# Minibinder interactions with a NifU N-terminal domain

Target, a NIF system FeS cluster assembly NifU N-terminal domain-containing protein from Pseudomonadota: MDIKQLYKKTILEHNRNPLNYGASDNYTHKAEGINAICGDQVFIYITIVNKVIMQMSFDGESCAISTASSSIMTQFLTGKTIKQAQSLFNDFCLMMDKNSNIDSVESLGEVNALAGVKNFPARIKSATLCWHTMNAALLGEKTATTE

Starting binder, 94 residues: NEPPLSDVEWELYIDMTEFLKSLAEELHRRAEREGDPRAARAYALVNEALVEAKRLKHRGRHRRAYNVYVEAMRRLLERFGISDPVYDRVLAHQ

Folding the sequences together gives this model.
């Protein structure tokens, strides 16, 4: 299965059955991400105990790509420490840089399925919105944008 | 109360999303930087569809969201002469 086919299948699966979907009533960190141009909105809720991400969930009204990225991200980062999540955020941004030749990063595991978004550069911000929102939440910031 | 999307229809929905978001960014730039009133009208059509489809998807109304995009594609072609191969695939599927 080539990377474009894997990307499309991944988007479909995570929209049909999104993981960790829904607002949390019991969180330690939260942020809202907004893409100002198309109006995508994501909320990231994080429960941190002893520097470990015990739970992460997402909600909001966003496109299929943003939804799938949020589903993958929240599942992948649950169980990581804050420092690990920040390192993985940096790795994800490196992979998503449209000018990089990097289509896979060993540390990103299943997140590498999102690399196919680089075939559609206009969609990179849709895939990265939730990751920027997650990072803002970890830093104690209330909002994030992809700009 | 609405039939779920088939795998083919999910692929078309995703491809229409990708086209419409890319088109919205281009039209927004043209409307803002070049003062193009035709681009502004096309942008309004695309943006309305993107907003409504996202709302419907959030509520689990996937069939309705799909139909919003199909109608937007039809109106883009009819009113602005704007189309994409994904719309040909949608018509062939119906």

The site combines a helical stretch of the target from Y7 to R16, loop and strand residues A36 to D40 and D59 to C63, the helix beginning at A64, and the segment from F120 to S126. All structures and binding effects here are computed, and none is measured.

Each mutant is compared with the parent, the best design so far, and its mutations are kept only if it becomes the new parent. The starting binder has no reliably predicted pose.

## Binder helices 1 and 2

The first mutant combines E18L in helix 1 with Y43F in helix 2, where the original residues have no assignable contacts. The pair is predicted to impair binding. The pose stays uncertain, so the cause is unclear.

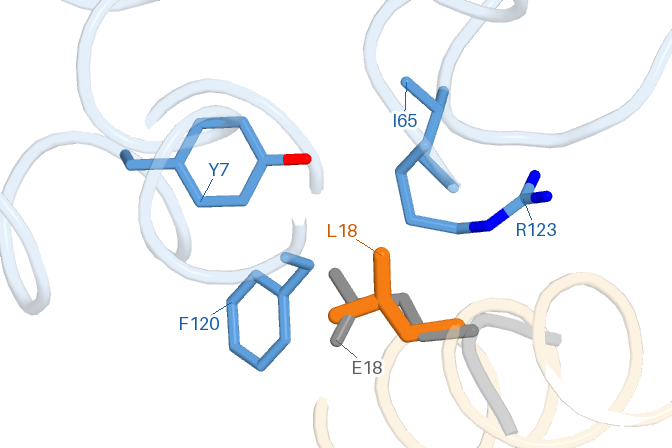
E18L beside target Y7, I65, F120 and R123, with the old side chain gray, the new one orange and the target blue. Here and below, any dashes link polar atoms that lie close in one sampled model; the text follows the consensus of the predictions, so the two can differ.

K57R exchanges one basic residue for another in helix 2, again with no known contacts. It ranks worse, and there is no dependable pose to explain why.

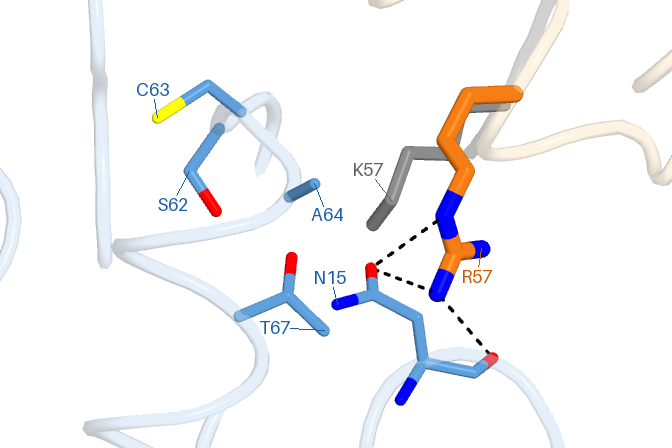
K57R with target N15, S62, C63, A64 and T67.

S22D puts an acid in helix 1, replacing a serine whose partners are likewise unknown. The predicted effect is positive, and this mutant becomes the parent. A credible pose appears, with a salt bridge from D22 to target R123 that probably helps position the helix.

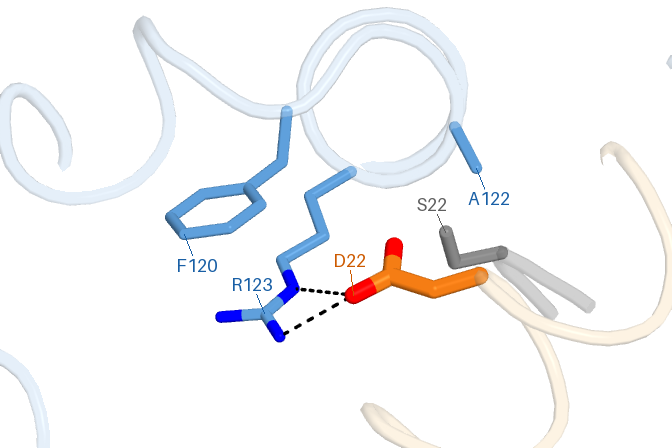
S22D with target F120, A122 and R123.

H58Y replaces a helix 2 histidine that hydrogen-bonds to target Y21 and D59 and rests against G60 and E61. The mutant is far inferior by the score. Its pose is unreliable, and the lost hydrogen bonds are only a possible cause.

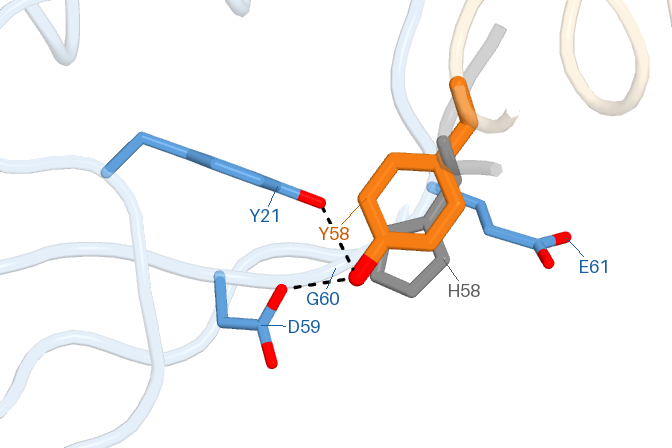
H58Y with target Y21, D59, G60 and E61.

## Helix 1 and the target's helices

E18N removes the charge from a glutamate that forms a salt bridge with target R123, hydrogen-bonds to Y7 and lies against I65. The change is expected to hurt. N18 keeps a backbone hydrogen bond with target R123, but the salt bridge disappears, as do the contacts of binder D15, T17 and E25 with target K8, A64 and A122, respectively. A short, neutral amide seems unable to hold the helix as glutamate does.

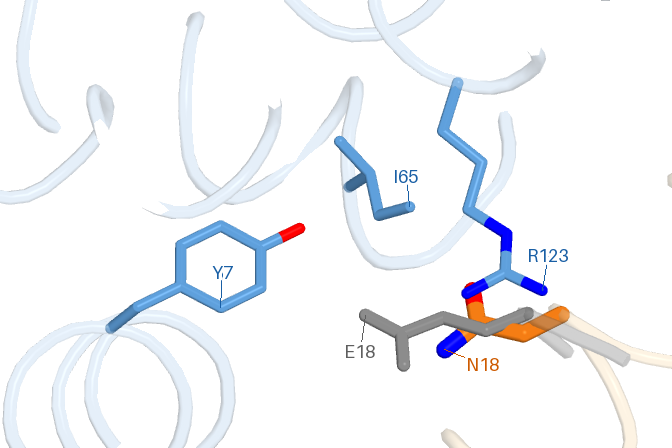
E18N with target Y7, I65 and R123.

K21Q is paired with K57R. In the parent, K21 forms a salt bridge with target D40, touches C63 and hydrogen-bonds to S126, while K57 hydrogen-bonds to target N15 and T67. Together they rank worse. R57 keeps the lysine's bonds, but Q21 trades target D40 and S126 for R123, and binder E25 loses its salt bridge to target K125. Lost charge pairing may matter, although K57R also ranked worse alone on the starting binder.

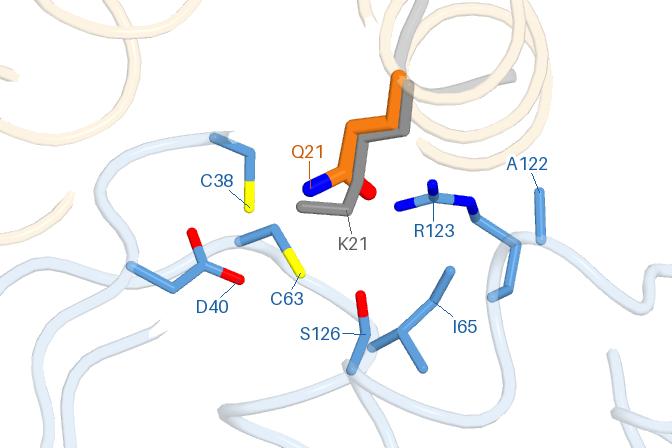
K21Q with target C38, D40, C63, A122, R123 and S126.

E18R reverses the charge of the glutamate facing target Y7, I65 and R123. The predicted effect is strongly negative. No trustworthy pose remains, plausibly because the new arginine repels target R123.

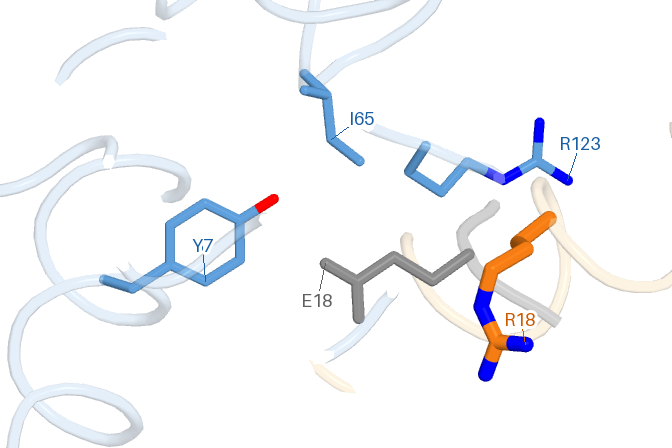
E18R with target Y7, I65 and R123.

I14Y enlarges a helix 1 residue that sits against target I11 and L12. It is predicted to impair binding severely. The model cannot place this mutant with confidence, and the ring may be too bulky for this hydrophobic contact.

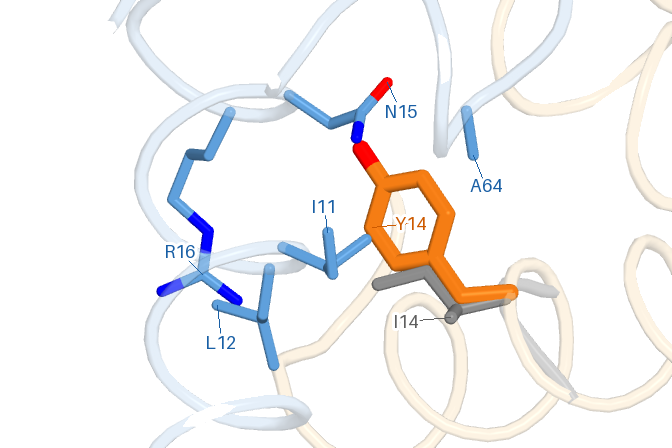
I14Y laid onto the parent's pose, with target I11, L12, N15, R16 and A64.

## Helix 2 and the target's cysteine loops

L50Q replaces a helix 2 leucine that has no consistent contact with the target. The mutant ranks far better and is the new parent. Q50 only grazes target C38, while binder K21 gains contact with target A122 and binder E18 loses target I65. These small shifts do not explain so large a gain.

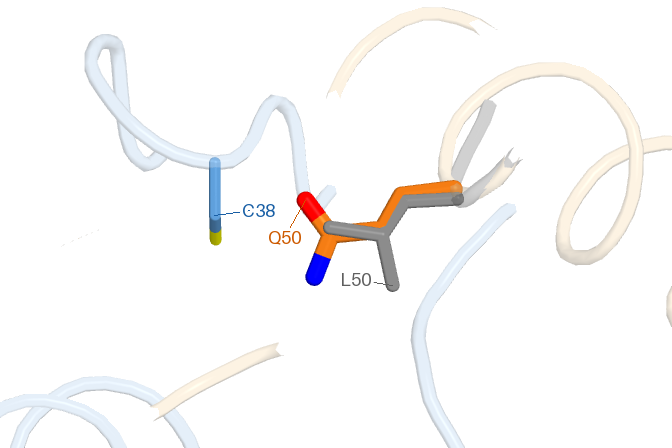
L50Q with target C38.

N47H and K54Y come together in helix 2. N47 brushes target I37 and C38, while K54 hydrogen-bonds to the target C38 backbone, forms a salt bridge with D40 and lies along E61 to C63. The pair is predicted to improve binding, and both are kept. H47 hydrogen-bonds to the backbone of target A36. Y54 gives up the salt bridge but keeps the backbone bond and spreads over target G39, D40 and E61 to C63. A closer fit to the loops may be responsible, though neither mutation can be credited alone.

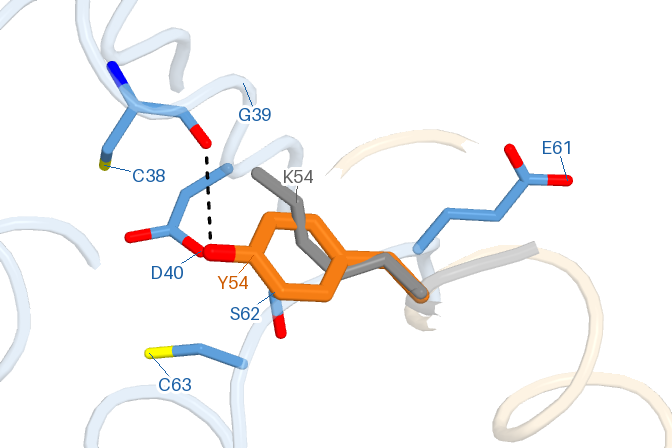
K54Y with target C38, G39, D40 and E61 to C63.

Y54Q then replaces the ring spanning those target loops with an amide. The ranking is about the same, so Y54 stays. Q54 hydrogen-bonds to the backbone of target C38 and G39 and touches S62 and C63, while binder Q50 settles against target C38. Backbone bonding may matter more here than aromatic character.

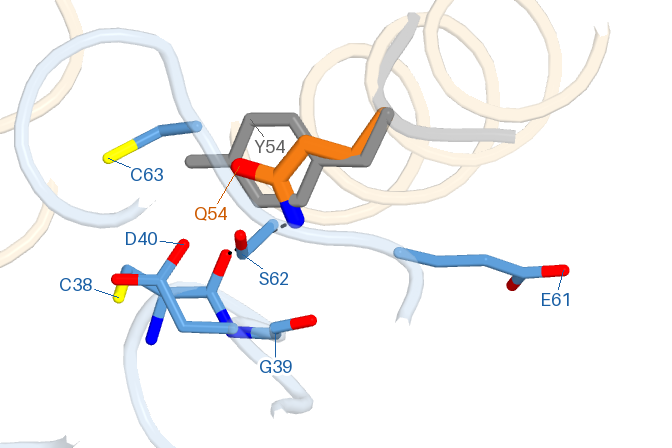
Y54Q with target C38, G39, D40 and E61 to C63.

H58Y returns, together with W10S in helix 1. W10 covers target L12, N15 and R16, and H58 hydrogen-bonds to target D59 beside G60 and E61. The predicted effect is neutral, and the parent stands. S10 makes only glancing contact, whereas Y58 reaches target Y21 and F58 and hydrogen-bonds to S62 and T67. A gain may offset a loss, but the parent has also changed since H58Y was tried alone, so the tyrosine's effect appears to depend on context.

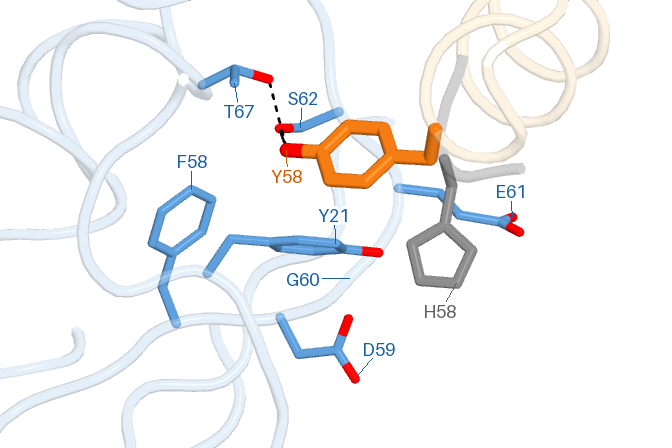
H58Y with target Y21, F58 to S62 and T67.

## Polar contacts along both helices

E18R is tried on the current parent, where E18 forms salt bridges with both target K8 and R123 and hydrogen-bonds to Y7. The mutant ranks far worse. Its pose is again uncertain, consistent with repulsion in a basic patch.

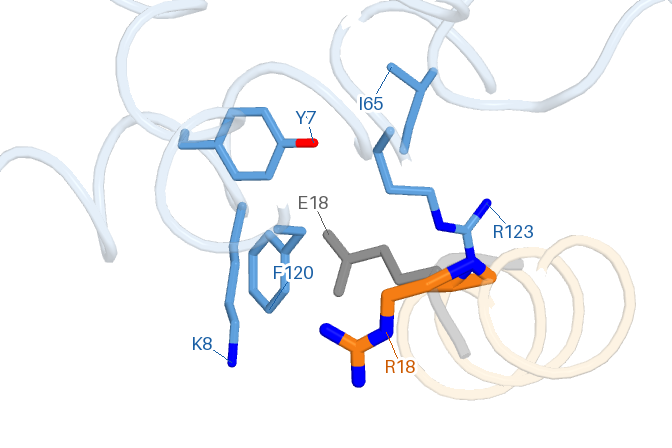
E18R with target Y7, K8, I65, F120 and R123.

K57M removes the amine that hydrogen-bonds to target N15 and T67. Predicted binding is essentially unchanged, and K57 is retained. M57 makes just light contact with target N15, suggesting that those hydrogen bonds add little on balance.

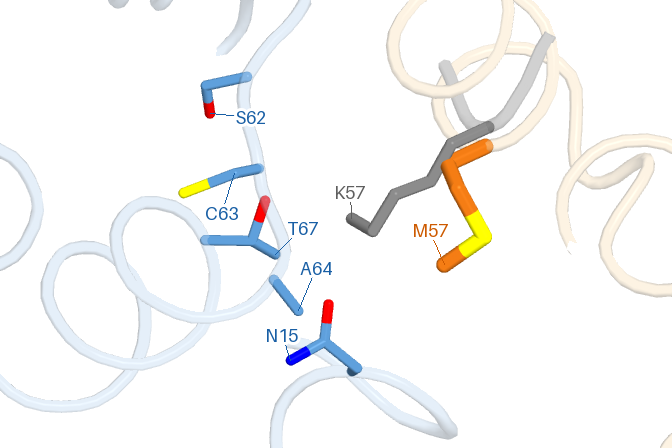
K57M with target N15, S62, C63, A64 and T67.

H47Y replaces the histidine bonded to the backbone of target A36. The two designs are level by the score, so H47 remains. Y47 lies against target I37, C38 and G39, and binder Y54 gains a hydrogen bond to target D40. These contacts may make up for the lost bond.

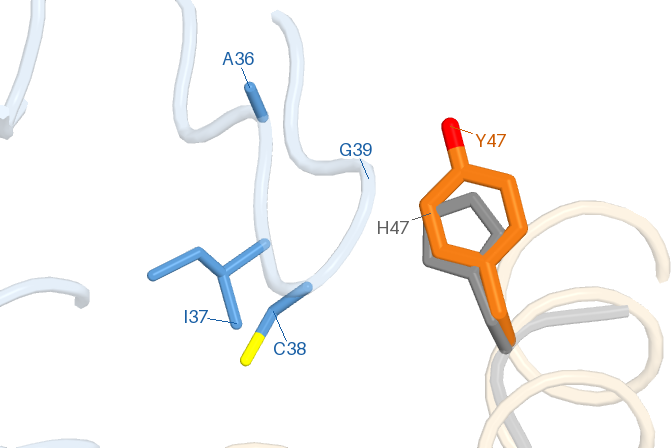
H47Y with target A36 to G39.

E18S with D22N neutralizes both acids paired with target R123, with E18 also engaging target Y7 and K8. The combination is expected to hurt. S18 still touches target R123 and N22 hydrogen-bonds to it, but their salt bridges are gone. Neutral polar groups seem a poor substitute, though the two effects cannot be separated.

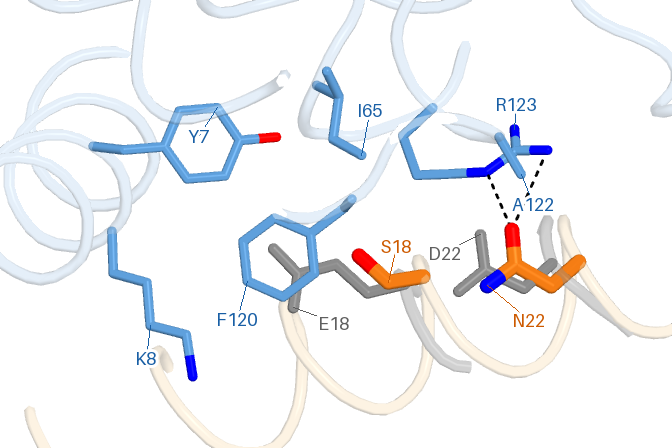
E18S and D22N with target Y7, K8, I65, F120, A122 and R123.

T17R and H28Q alter helix 1 residues that rest on target C63 and I37, respectively. The predicted effect is sharply negative. No reliable pose results. Arginine may crowd the space around target C63, or the loss of the histidine ring may contribute.

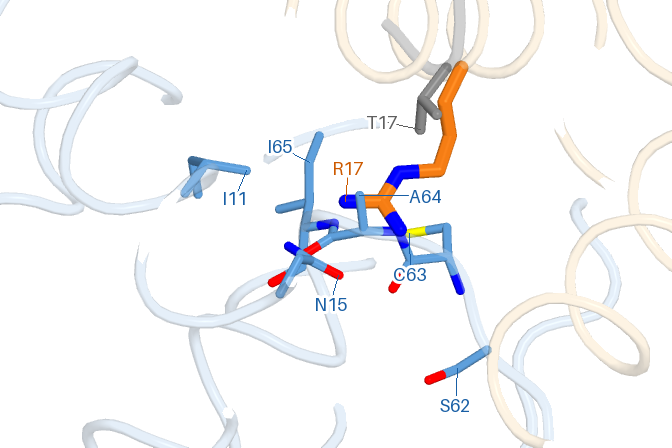
T17R laid onto the parent's pose, with target I11, N15 and S62 to I65.

## The whole interface

The best design carries S22D, N47H, L50Q and K54Y. It ranks far better than the starting binder and has a confidently predicted interface.

Its sequence: NEPPLSDVEWELYIDMTEFLKDLAEELHRRAEREGDPRAARAYALVHEAQVEAYRLKHRGRHRRAYNVYVEAMRRLLERFGISDPVYDRVLAHQ

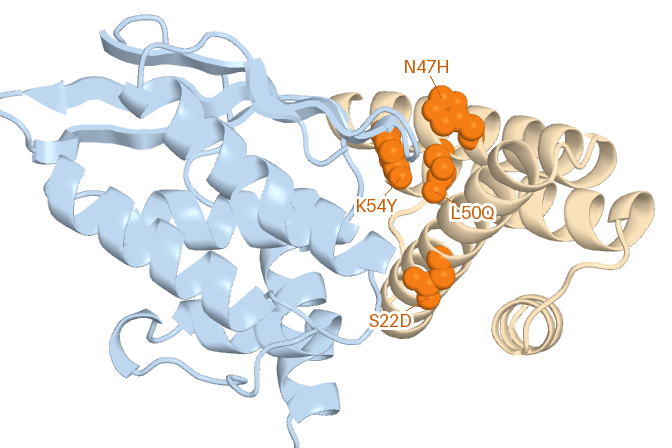
The final complex, with the target pale blue, the binder pale orange and the side chains that differ from the start as orange spheres.

The predictions favor charge matching along helix 1, above all acids at binder positions 18 and 22 facing target R123, with E18 also reaching target K8 and Y7. Binder K21 pairs with target D40. Binder D7, D15 and E25 pair with target R16, K8 and K125, respectively, though these three were not varied. Compact side chains appear to suit binder positions 14 and 17, against target I11 and C63.

Along helix 2, the predictions favor glutamine over leucine at binder position 50, for reasons the contacts leave open. Side chains that fit the target loop from A36 to G39 do comparably well: histidine or tyrosine at binder position 47, and tyrosine or glutamine at 54. Binder position 57 accepts lysine or methionine, and histidine is the safer choice at 58.

The changes to avoid are neutralizing or reversing the acids facing target R123, tyrosine at binder position 14, arginine at 57, and T17R combined with H28Q.